Recognition of a thioredoxin family protein by a helical minibinder

The target is a thioredoxin family protein from Faecalibacillus intestinalis.

Target sequence: MNICKKSLNVIMMLFILFNICACKNENKISESYPKIYDYLDSITIDTFKNKIKNKDTFIVYVGRPTCSDCELLDDRLISNIEEDSSLKKILYMNITIIHENKSKWNDFKSTYNIKGTPAFISIKNGEIKSNYSWTKENGFDFEVFMEWIKKEKQDCLYES

Starting binder sequence: QLSLEDLQDMMEILQRHYRRVQERRQEQQQGGDDDEDEEAQLREALEFLFDLYAQQRRRQSAQ

Predicted structure:
Amino acid sequence: MNICKKSLNVIMMLFILFNICACKNENKISESYPKIYDYLDSITIDTFKNKIKNKDTFIVYVGRPTCSDCELLDDRLISNIEEDSSLKKILYMNITIIHENKSKWNDFKSTYNIKGTPAFISIKNGEIKSNYSWTKENGFDFEVFMEWIKKEKQDCLYES
Amino acid sequence: QLSLEDLQDMMEILQRHYRRVQERRQEQQQGGDDDEDEEAQLREALEFLFDLYAQQRRRQSAQ
């Protein structure tokens, strides 16, 4: 069983390595691997929609690696995850692809009642319960977020 | 070749495995060299997939 897992990983690595040579350098701001991936499980938009359809209860962090407010938040969030491991259950969703499509991004913001990134949405039994997000007027206030998450984690991160 | 959606799906699956291995190592201090190798391989694969994803996204945005 475990031997097959290691062989599959090696085969995946070899396949990926054969595709490496096509990389090109560009004079654009490079997006680096998000450090938040080392701390939170991540989901795609399709997985997010499926979890809602399945009546799941969870909290999602909607963010983008190239968002400066997200970068500032991530530093503080990581420190708090290290002190409170229940926050590891927050799911990260990199919304970059949706964000780059103005129509889809406007639809997403309207559907989930957020103003921008970073944003947190609590879902209970597949229904939008609450959110806290960046706004143009107030930015993202970490102390207000911490009050929000302390309340929401009791309902949405502590299952059964 | 691989679409952005395919790359995101691959990253989601691989990132979940990476996180499981990472957490298992943190909770068990039994000198598991195999877990340490697996964690490093998964991290390297994730970084590669993310670079492909970002590269492909930039190409599509330039069109």
């Amino acid at each position: 069983m475990n031997i097959c897992k290691k062989s599959l990983n090696v085969i995946m690595m070899l396949f990926i390595l054969f595709n490496i040579c096509a990389c090109k350098n560009e004079n654009k701001i490079s997006e680096s691997y998000p450090k938040i991936y080392d701390y939170l499980d991540s989901i795609t938009i399709d997985t997010f929609k499926n979890k809602i359809k399945n009546k799941d209860t969870f909290i999602v962090y909607v963010g983008r690696p190239t968002c400066s407010d997200c970068e500032l938040l991530d530093d503080r969030l990581i420190s708090n995850i290290e002190e409170d491991s229940s926050l590891k259950k927050i799911l990260y969703m990199n919304i970059t692809i949706i964000h780059e499509n103005k129509s889809k991004w406007n639809d997403f913001k309207s559907t989930y009642n957020i103003k921008g990134t970073p944003a947190f949405i609590s879902i209970k039994n597949g229904e939008i319960k609450s959110n806290y997000s960046w706004t143009k007027e107030n930015g993202f206030d970490f102390e207000v977020f911490m009050e929000w998450i302390k309340k929401e984690k009791q309902d949405c991160l502590y299952e059964s | 070749q691989l679409s952005l959606e395919d790359l995101q799906d691959m990253m989601e699956i691989l990132q979940r495995h990476y996180r499981r291995v990472q957490e298992r190592r943190q909770e068990q201090q039994q000198g598991g060299d195999d877990d340490e190798d697996e964690e490093a391989q998964l991290r390297e694969a994730l970084e590669f997939l993310f670079d492909l994803y970002a590269q492909q996204r930039r190409r599509q945005s330039a069109q």

The site lies mainly along the target's loops and short helical stretches from Ser30 to Thr47, and extends to a helix bearing Thr96, Ile97 and Glu100. It mixes acidic, aromatic and aliphatic side chains with accessible backbone groups. The 63-residue binder meets it with two helices. All structures and effects on binding described here are computed, and none has been tested by experiment. Each variant adds one mutation to the running best, which is initially the starting design.

1. E47Q, in the binder's second helix, is strongly disfavored by the calculation. Glu47 packs against target Tyr33, whereas the glutamine variant has no reliable binding pose. The two side chains are nearly the same shape, which suggests that the charge matters, although Glu47 has no salt bridge to the target to explain why.

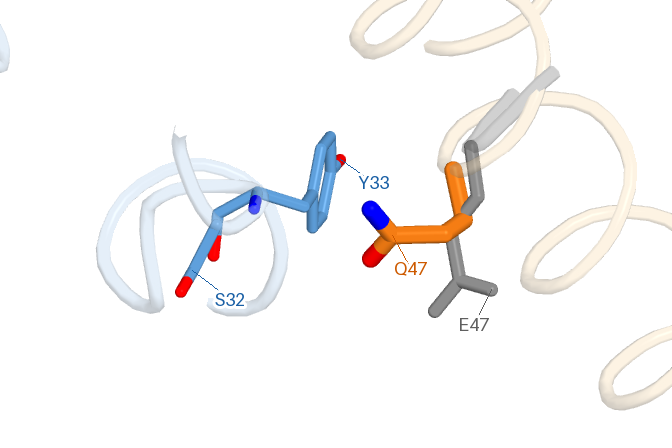
E47Q beside target Ser32 and Tyr33, with the old side chain in gray, the new one in orange and target residues in blue. Each close-up shows one of several predicted models, with close polar atoms joined by dashes; some don't hold up in repeat predictions, and the text doesn't count them.

2. E44I, also in the second helix, is heavily disfavored. Glu44 makes no persistent contact with the target, yet the variant cannot be placed with confidence. The cost may arise within the binder, since isoleucine branches at its β-carbon and suits a helix less well than glutamate.

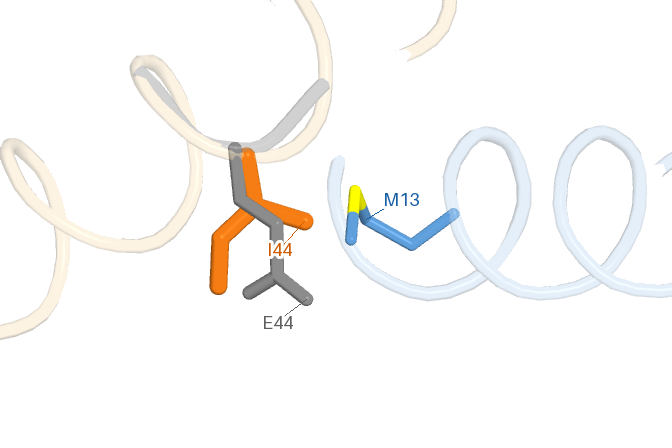
E44I near target Met13, with the variant superposed on the earlier pose.

3. The calculation strongly disfavors E47N. Where binder Glu47 rests on target Tyr33, the shorter, neutral asparagine leaves the whole complex uncertain. Both amides fail at this position, consistent with a role for the negative charge.

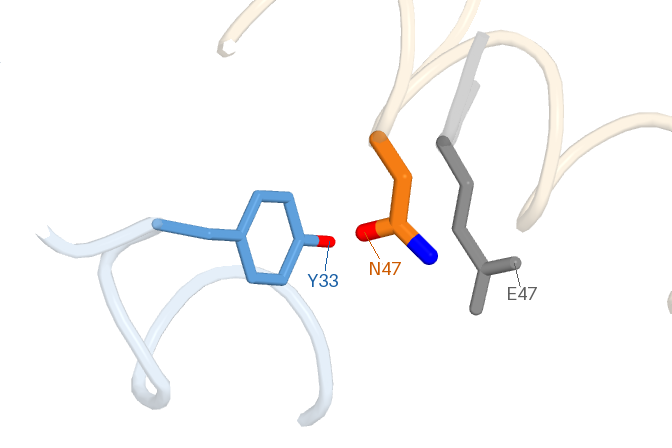
E47N beside target Tyr33.

4. A45D, in the second helix, leaves predicted binding about the same and is not kept. Ala45 packs against target Met13, but aspartate finds no lasting partner, and binder Leu49 also loses target Ile16. These contacts with the target's hydrophobic N-terminal segment appear to contribute little.

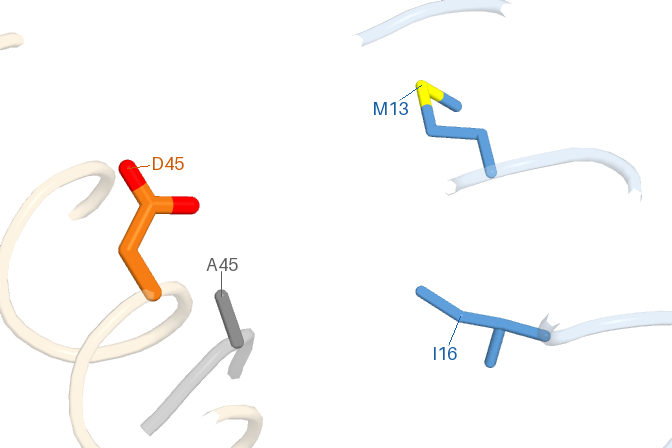
E47D's neighbor in the sequence aside, this view shows A45D with target Met13 and Ile16.

5. E47D is neither favored nor disfavored, and the running best stands. The binder adopts a different pose. In place of the glutamate's contact with target Tyr33, Asp47 forms a salt bridge with target Arg64, hydrogen bonds with Thr66 and a backbone hydrogen bond with Asn94, and packs against Pro65 and Thr96. Retaining the charge may be what separates it from the amides, but the new pose makes the comparison indirect.

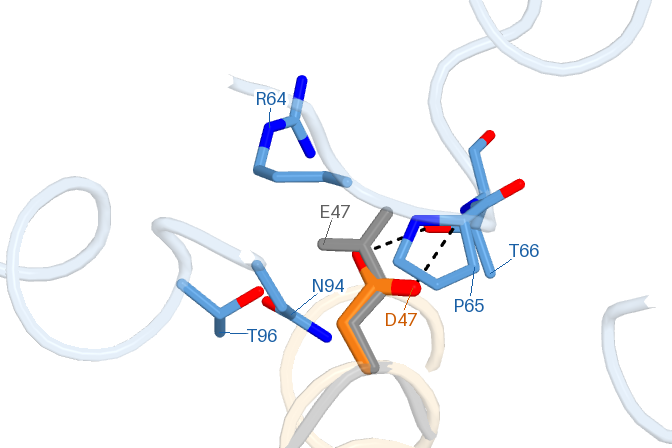
E47D among target Arg64, Pro65, Thr66, Asn94 and Thr96, with the previous binder superposed on the new pose.

6. A54P is sharply disfavored by the calculation. Ala54 only grazes target Glu31, and with proline no dependable pose emerges. Proline lacks the amide hydrogen that a helix needs, so it probably distorts the second helix between binder Phe50 and Arg57, both of which engage the target.

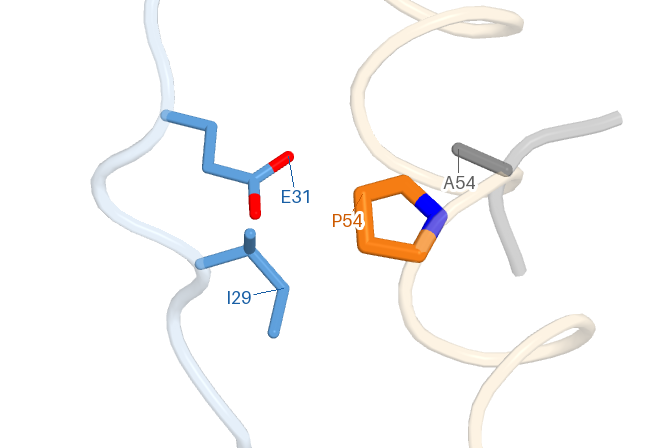
A54P near target Ile29 and Glu31.

7. R19K, in the first helix, is disfavored. Arg19 forms a salt bridge with target Asp41 and hydrogen bonds to the backbone of Asp38 and Tyr39. Lysine keeps the Asp38 bond and packs against Tyr39 and Asp41, but loses the salt bridge and the Tyr39 bond. New packing of binder Gln15 on target Ser42 and binder Asp51 on target Ile29 does not compensate. The broad guanidinium group seems to reach several acceptors in a way that a single ammonium group cannot.

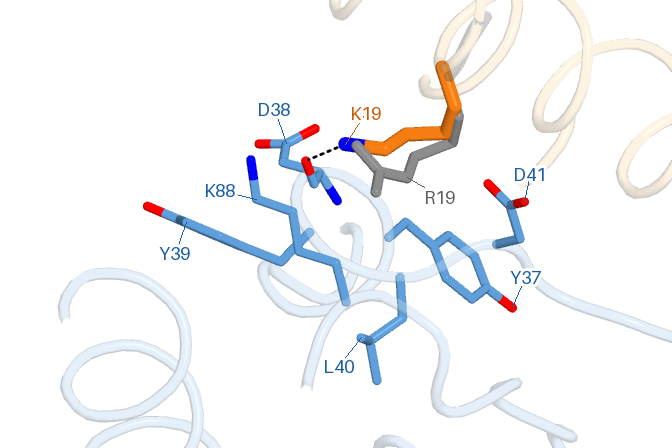
R19K with target Tyr37 through Asp41 and Lys88.

8. E12K, a charge reversal in the first helix, is strongly disfavored. Glu12 packs against target Ile43 and Thr44 and hydrogen bonds to Thr44 and Thr47, while the lysine variant has no credible pose. Lysine cannot accept those bonds and may offer nothing useful in their place.

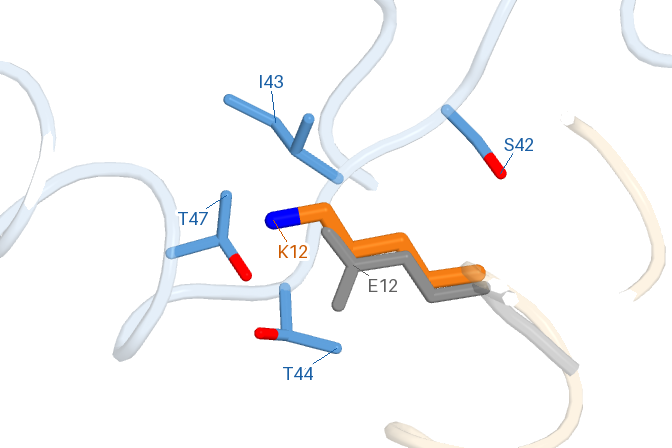
E12K near target Ser42, Ile43, Thr44 and Thr47, with the variant superposed on the earlier pose.

9. A45G makes no appreciable difference to the calculation and is set aside. Removing the methyl group ends the contact with target Met13, and binder Phe48 and Leu49 lose their packing on target Ile20 and Ile16, respectively. As with aspartate, this hydrophobic patch looks dispensable.

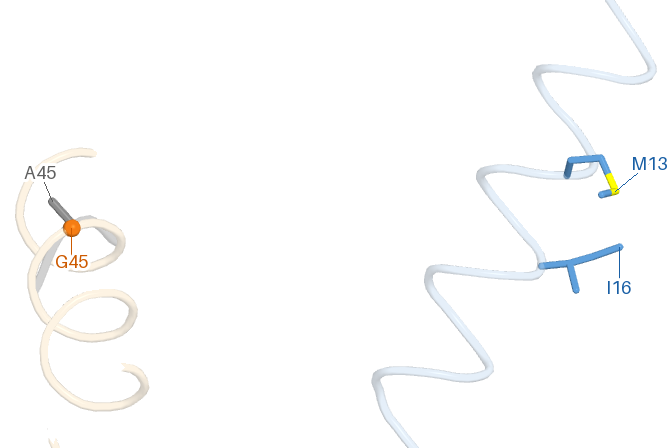
A45G with target Met13 and Ile16.

10. The calculation weighs heavily against R58E, late in the second helix. Arg58 lies at the fringe of target Glu26, Lys28 and Glu31, and the variant yields no convincing complex. Repulsion from the two target glutamates is a plausible cause, even though the original contacts are light.

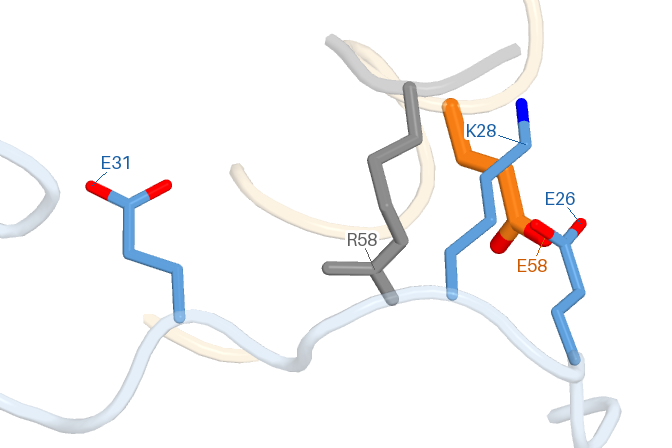
R58E near target Glu26, Lys28 and Glu31, with the variant superposed on the earlier pose.

11. L42I, in the second helix, is strongly disfavored. Leu42 scarcely reaches target Asn9, yet its isomer leaves the binding pose unresolved. So small a contact does not explain the result; β-branching may instead disturb the helix or the binder's internal packing.

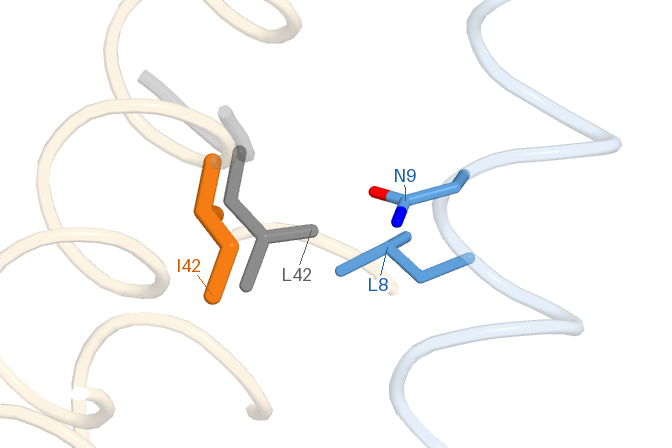
L42I near target Leu8 and Asn9.

12. E12Y is favored by the calculation and becomes the running best. Tyrosine gives up the glutamate's hydrogen bonds to target Thr44 and Thr47, keeps the packing on Ile43 and Thr44, and adds Ser42. The gain comes despite binder Glu23 approaching the like-charged target Asp41, binder Arg19 losing its bond to the Asp38 backbone, and binder Leu49 leaving target Ile16. An acid is therefore not required here. The flat ring probably covers this loop better than either glutamate or the flexible, charged lysine.

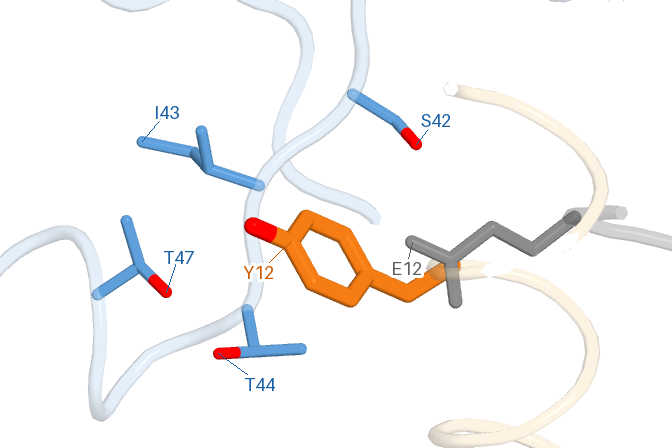
E12Y with target Ser42, Ile43, Thr44 and Thr47.

13. E44M, added to the Tyr12 design, is essentially neutral and is not retained. Neither side chain holds a contact with the target. Elsewhere, binder Tyr12 gains packing and a hydrogen bond with target Tyr37, and binder Arg58 pairs with target Glu31. Against this, binder Gln15 loses its packing on Tyr37, and binder Tyr18 and Gln22 lose hydrogen bonds to target Asp38. Tolerance of methionine suggests that isoleucine's problem is its branching rather than its lack of charge, though the backgrounds differ.

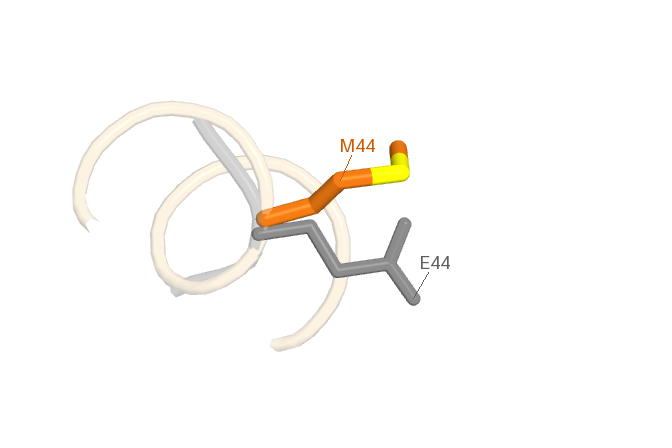
E44M with the previous binder superposed on the variant's pose and no target residue near enough to draw.

14. F50I, in the second helix, is disfavored by the calculation. Phe50 packs against target Glu31, Ser32, Tyr33, Pro34 and Pro65. Isoleucine keeps Tyr33 and picks up Tyr37 but loses the rest. A compact aliphatic side chain apparently cannot span this loop as an aromatic ring does.

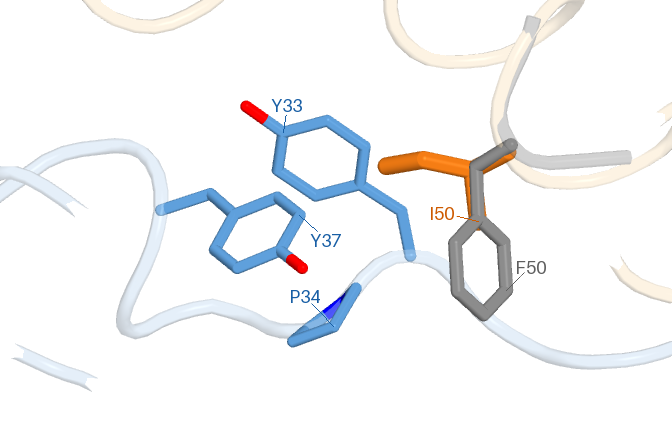
F50I with target Tyr33, Pro34 and Tyr37, with the previous binder superposed on the variant's pose.

15. R19I is strongly disfavored. In the running best, Arg19 packs along target Tyr39, Leu40 and Asp41, bonds to the Tyr39 backbone and forms the Asp41 salt bridge. The variant takes a different pose, with Ile19 against target Ile97. Lysine retains part of the polar network and isoleucine none, which likely accounts for the larger penalty.

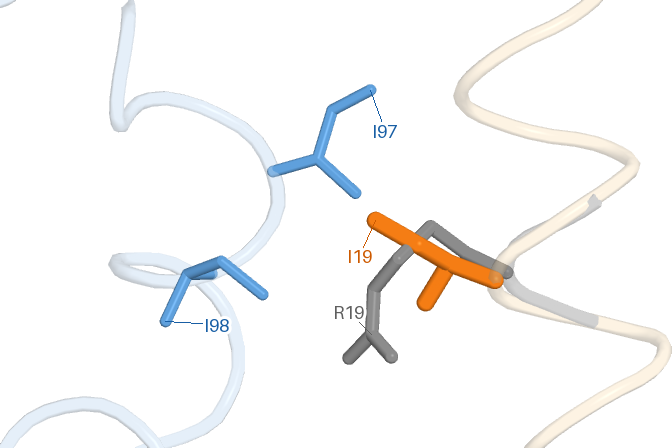
R19I with target Ile97 and Ile98, with the previous binder superposed on the new pose.

16. For R43Y, in the second helix, the calculation is again strongly unfavorable. Arg43 packs against target Tyr33 and Asp38 and forms a salt bridge with the latter; with tyrosine, the binder has no well-defined placement. A ring could supply packing but not the charge, so the ion pair is probably an anchor.

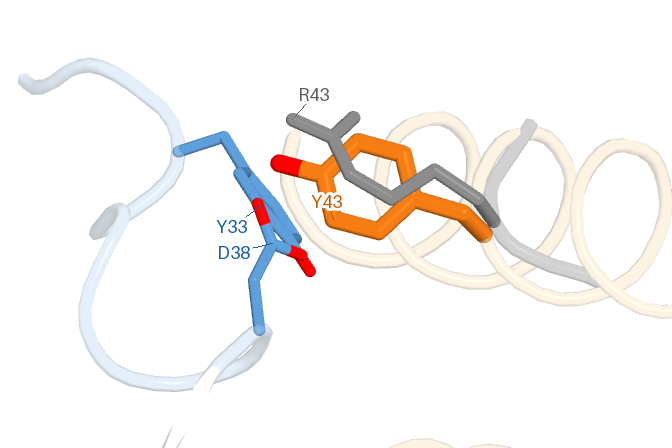
R43Y near target Tyr33 and Asp38, with the variant superposed on the earlier pose.

17. F50Y is favored and joins E12Y in the running best. The ring keeps its packing on target Glu31 through Pro34, exchanges Pro65 for Tyr37, and gains a hydrogen bond to Glu31. The first helix adjusts too: binder Leu4 gains contact with target Ile97, Gln8 meets target Thr44, Tyr12 shifts from Thr44 to Asp41, and Gln15 loses target Tyr37. Tyrosine seems to preserve the coverage that isoleucine lacks while adding a polar group suited to the loop.

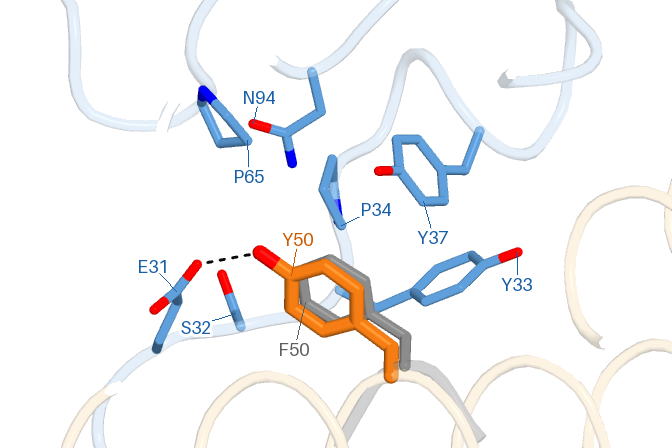
F50Y with target Glu31 through Pro34, Tyr37, Pro65 and Asn94, with the previous binder superposed on the variant's pose.

18. The calculation favors L4A, near the start of the first helix, and the mutation is carried forward. Leu4 packs against target Ile97, whereas alanine only brushes it and neighboring binder Glu5 takes up the contact. The smaller side chain may let the helix end settle more comfortably, but the contacts alone do not explain the gain.

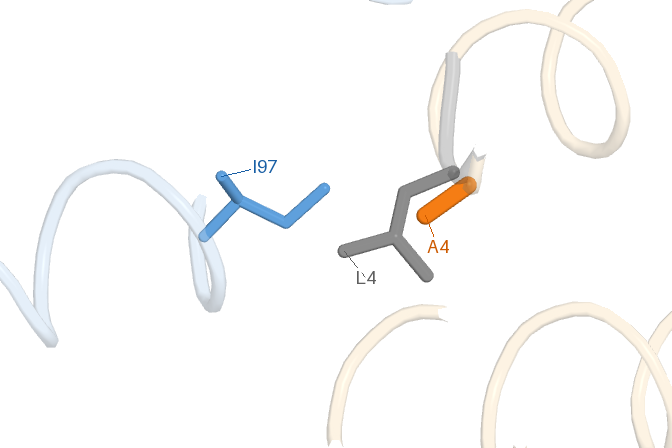
L4A beside target Ile97.

The best design overall combines L4A, E12Y and F50Y. The calculation strongly favors it over the starting design and models its interface with confidence.

Final binder sequence: QLSAEDLQDMMYILQRHYRRVQERRQEQQQGGDDDEDEEAQLREALEFLYDLYAQQRRRQSAQ

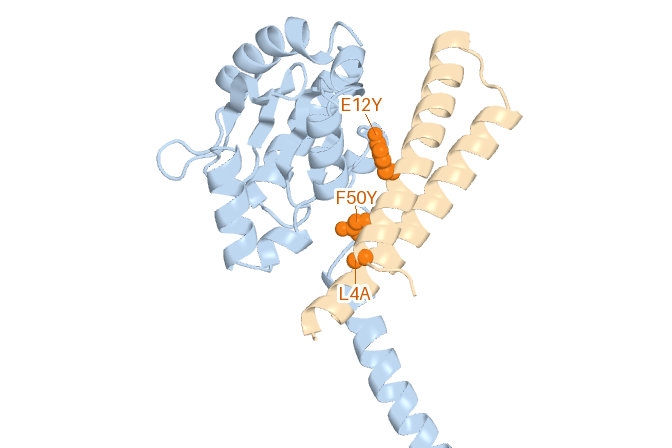
The final complex, with the target in pale blue, the binder in pale orange and the mutated side chains as orange spheres.

The predictions favor a binder that covers the target's two loops with aromatic rings and meets its acidic groups with arginines. Tyrosine is preferred at binder position 12, against target Asp41 to Ile43, and at position 50, against target Glu31 to Pro34 and Tyr37. The Tyr50 hydrogen bond to Glu31 is not evident in the final model, so packing is its more consistent feature. Binder Arg19 pairs with target Asp41 and bonds to the nearby backbone, while binder Arg43 pairs with target Asp38. Binder Gln15, Tyr18, Gln22 and Arg57 add polar contacts, the last with target Glu31 and Glu100, but their importance is untested by mutation.

The predictions also favor keeping an acid at binder position 47, arginine at 58 and leucine at 42, and choosing alanine over leucine at 4. They weigh against lysine at 12 or 19, isoleucine at 19, 42, 44 or 50, tyrosine at 43, amides at 47, proline at 54 and glutamate at 58. Contact with the target's hydrophobic N-terminal segment appears optional, whereas an undisturbed second helix seems to matter even where its side chains hardly meet the target.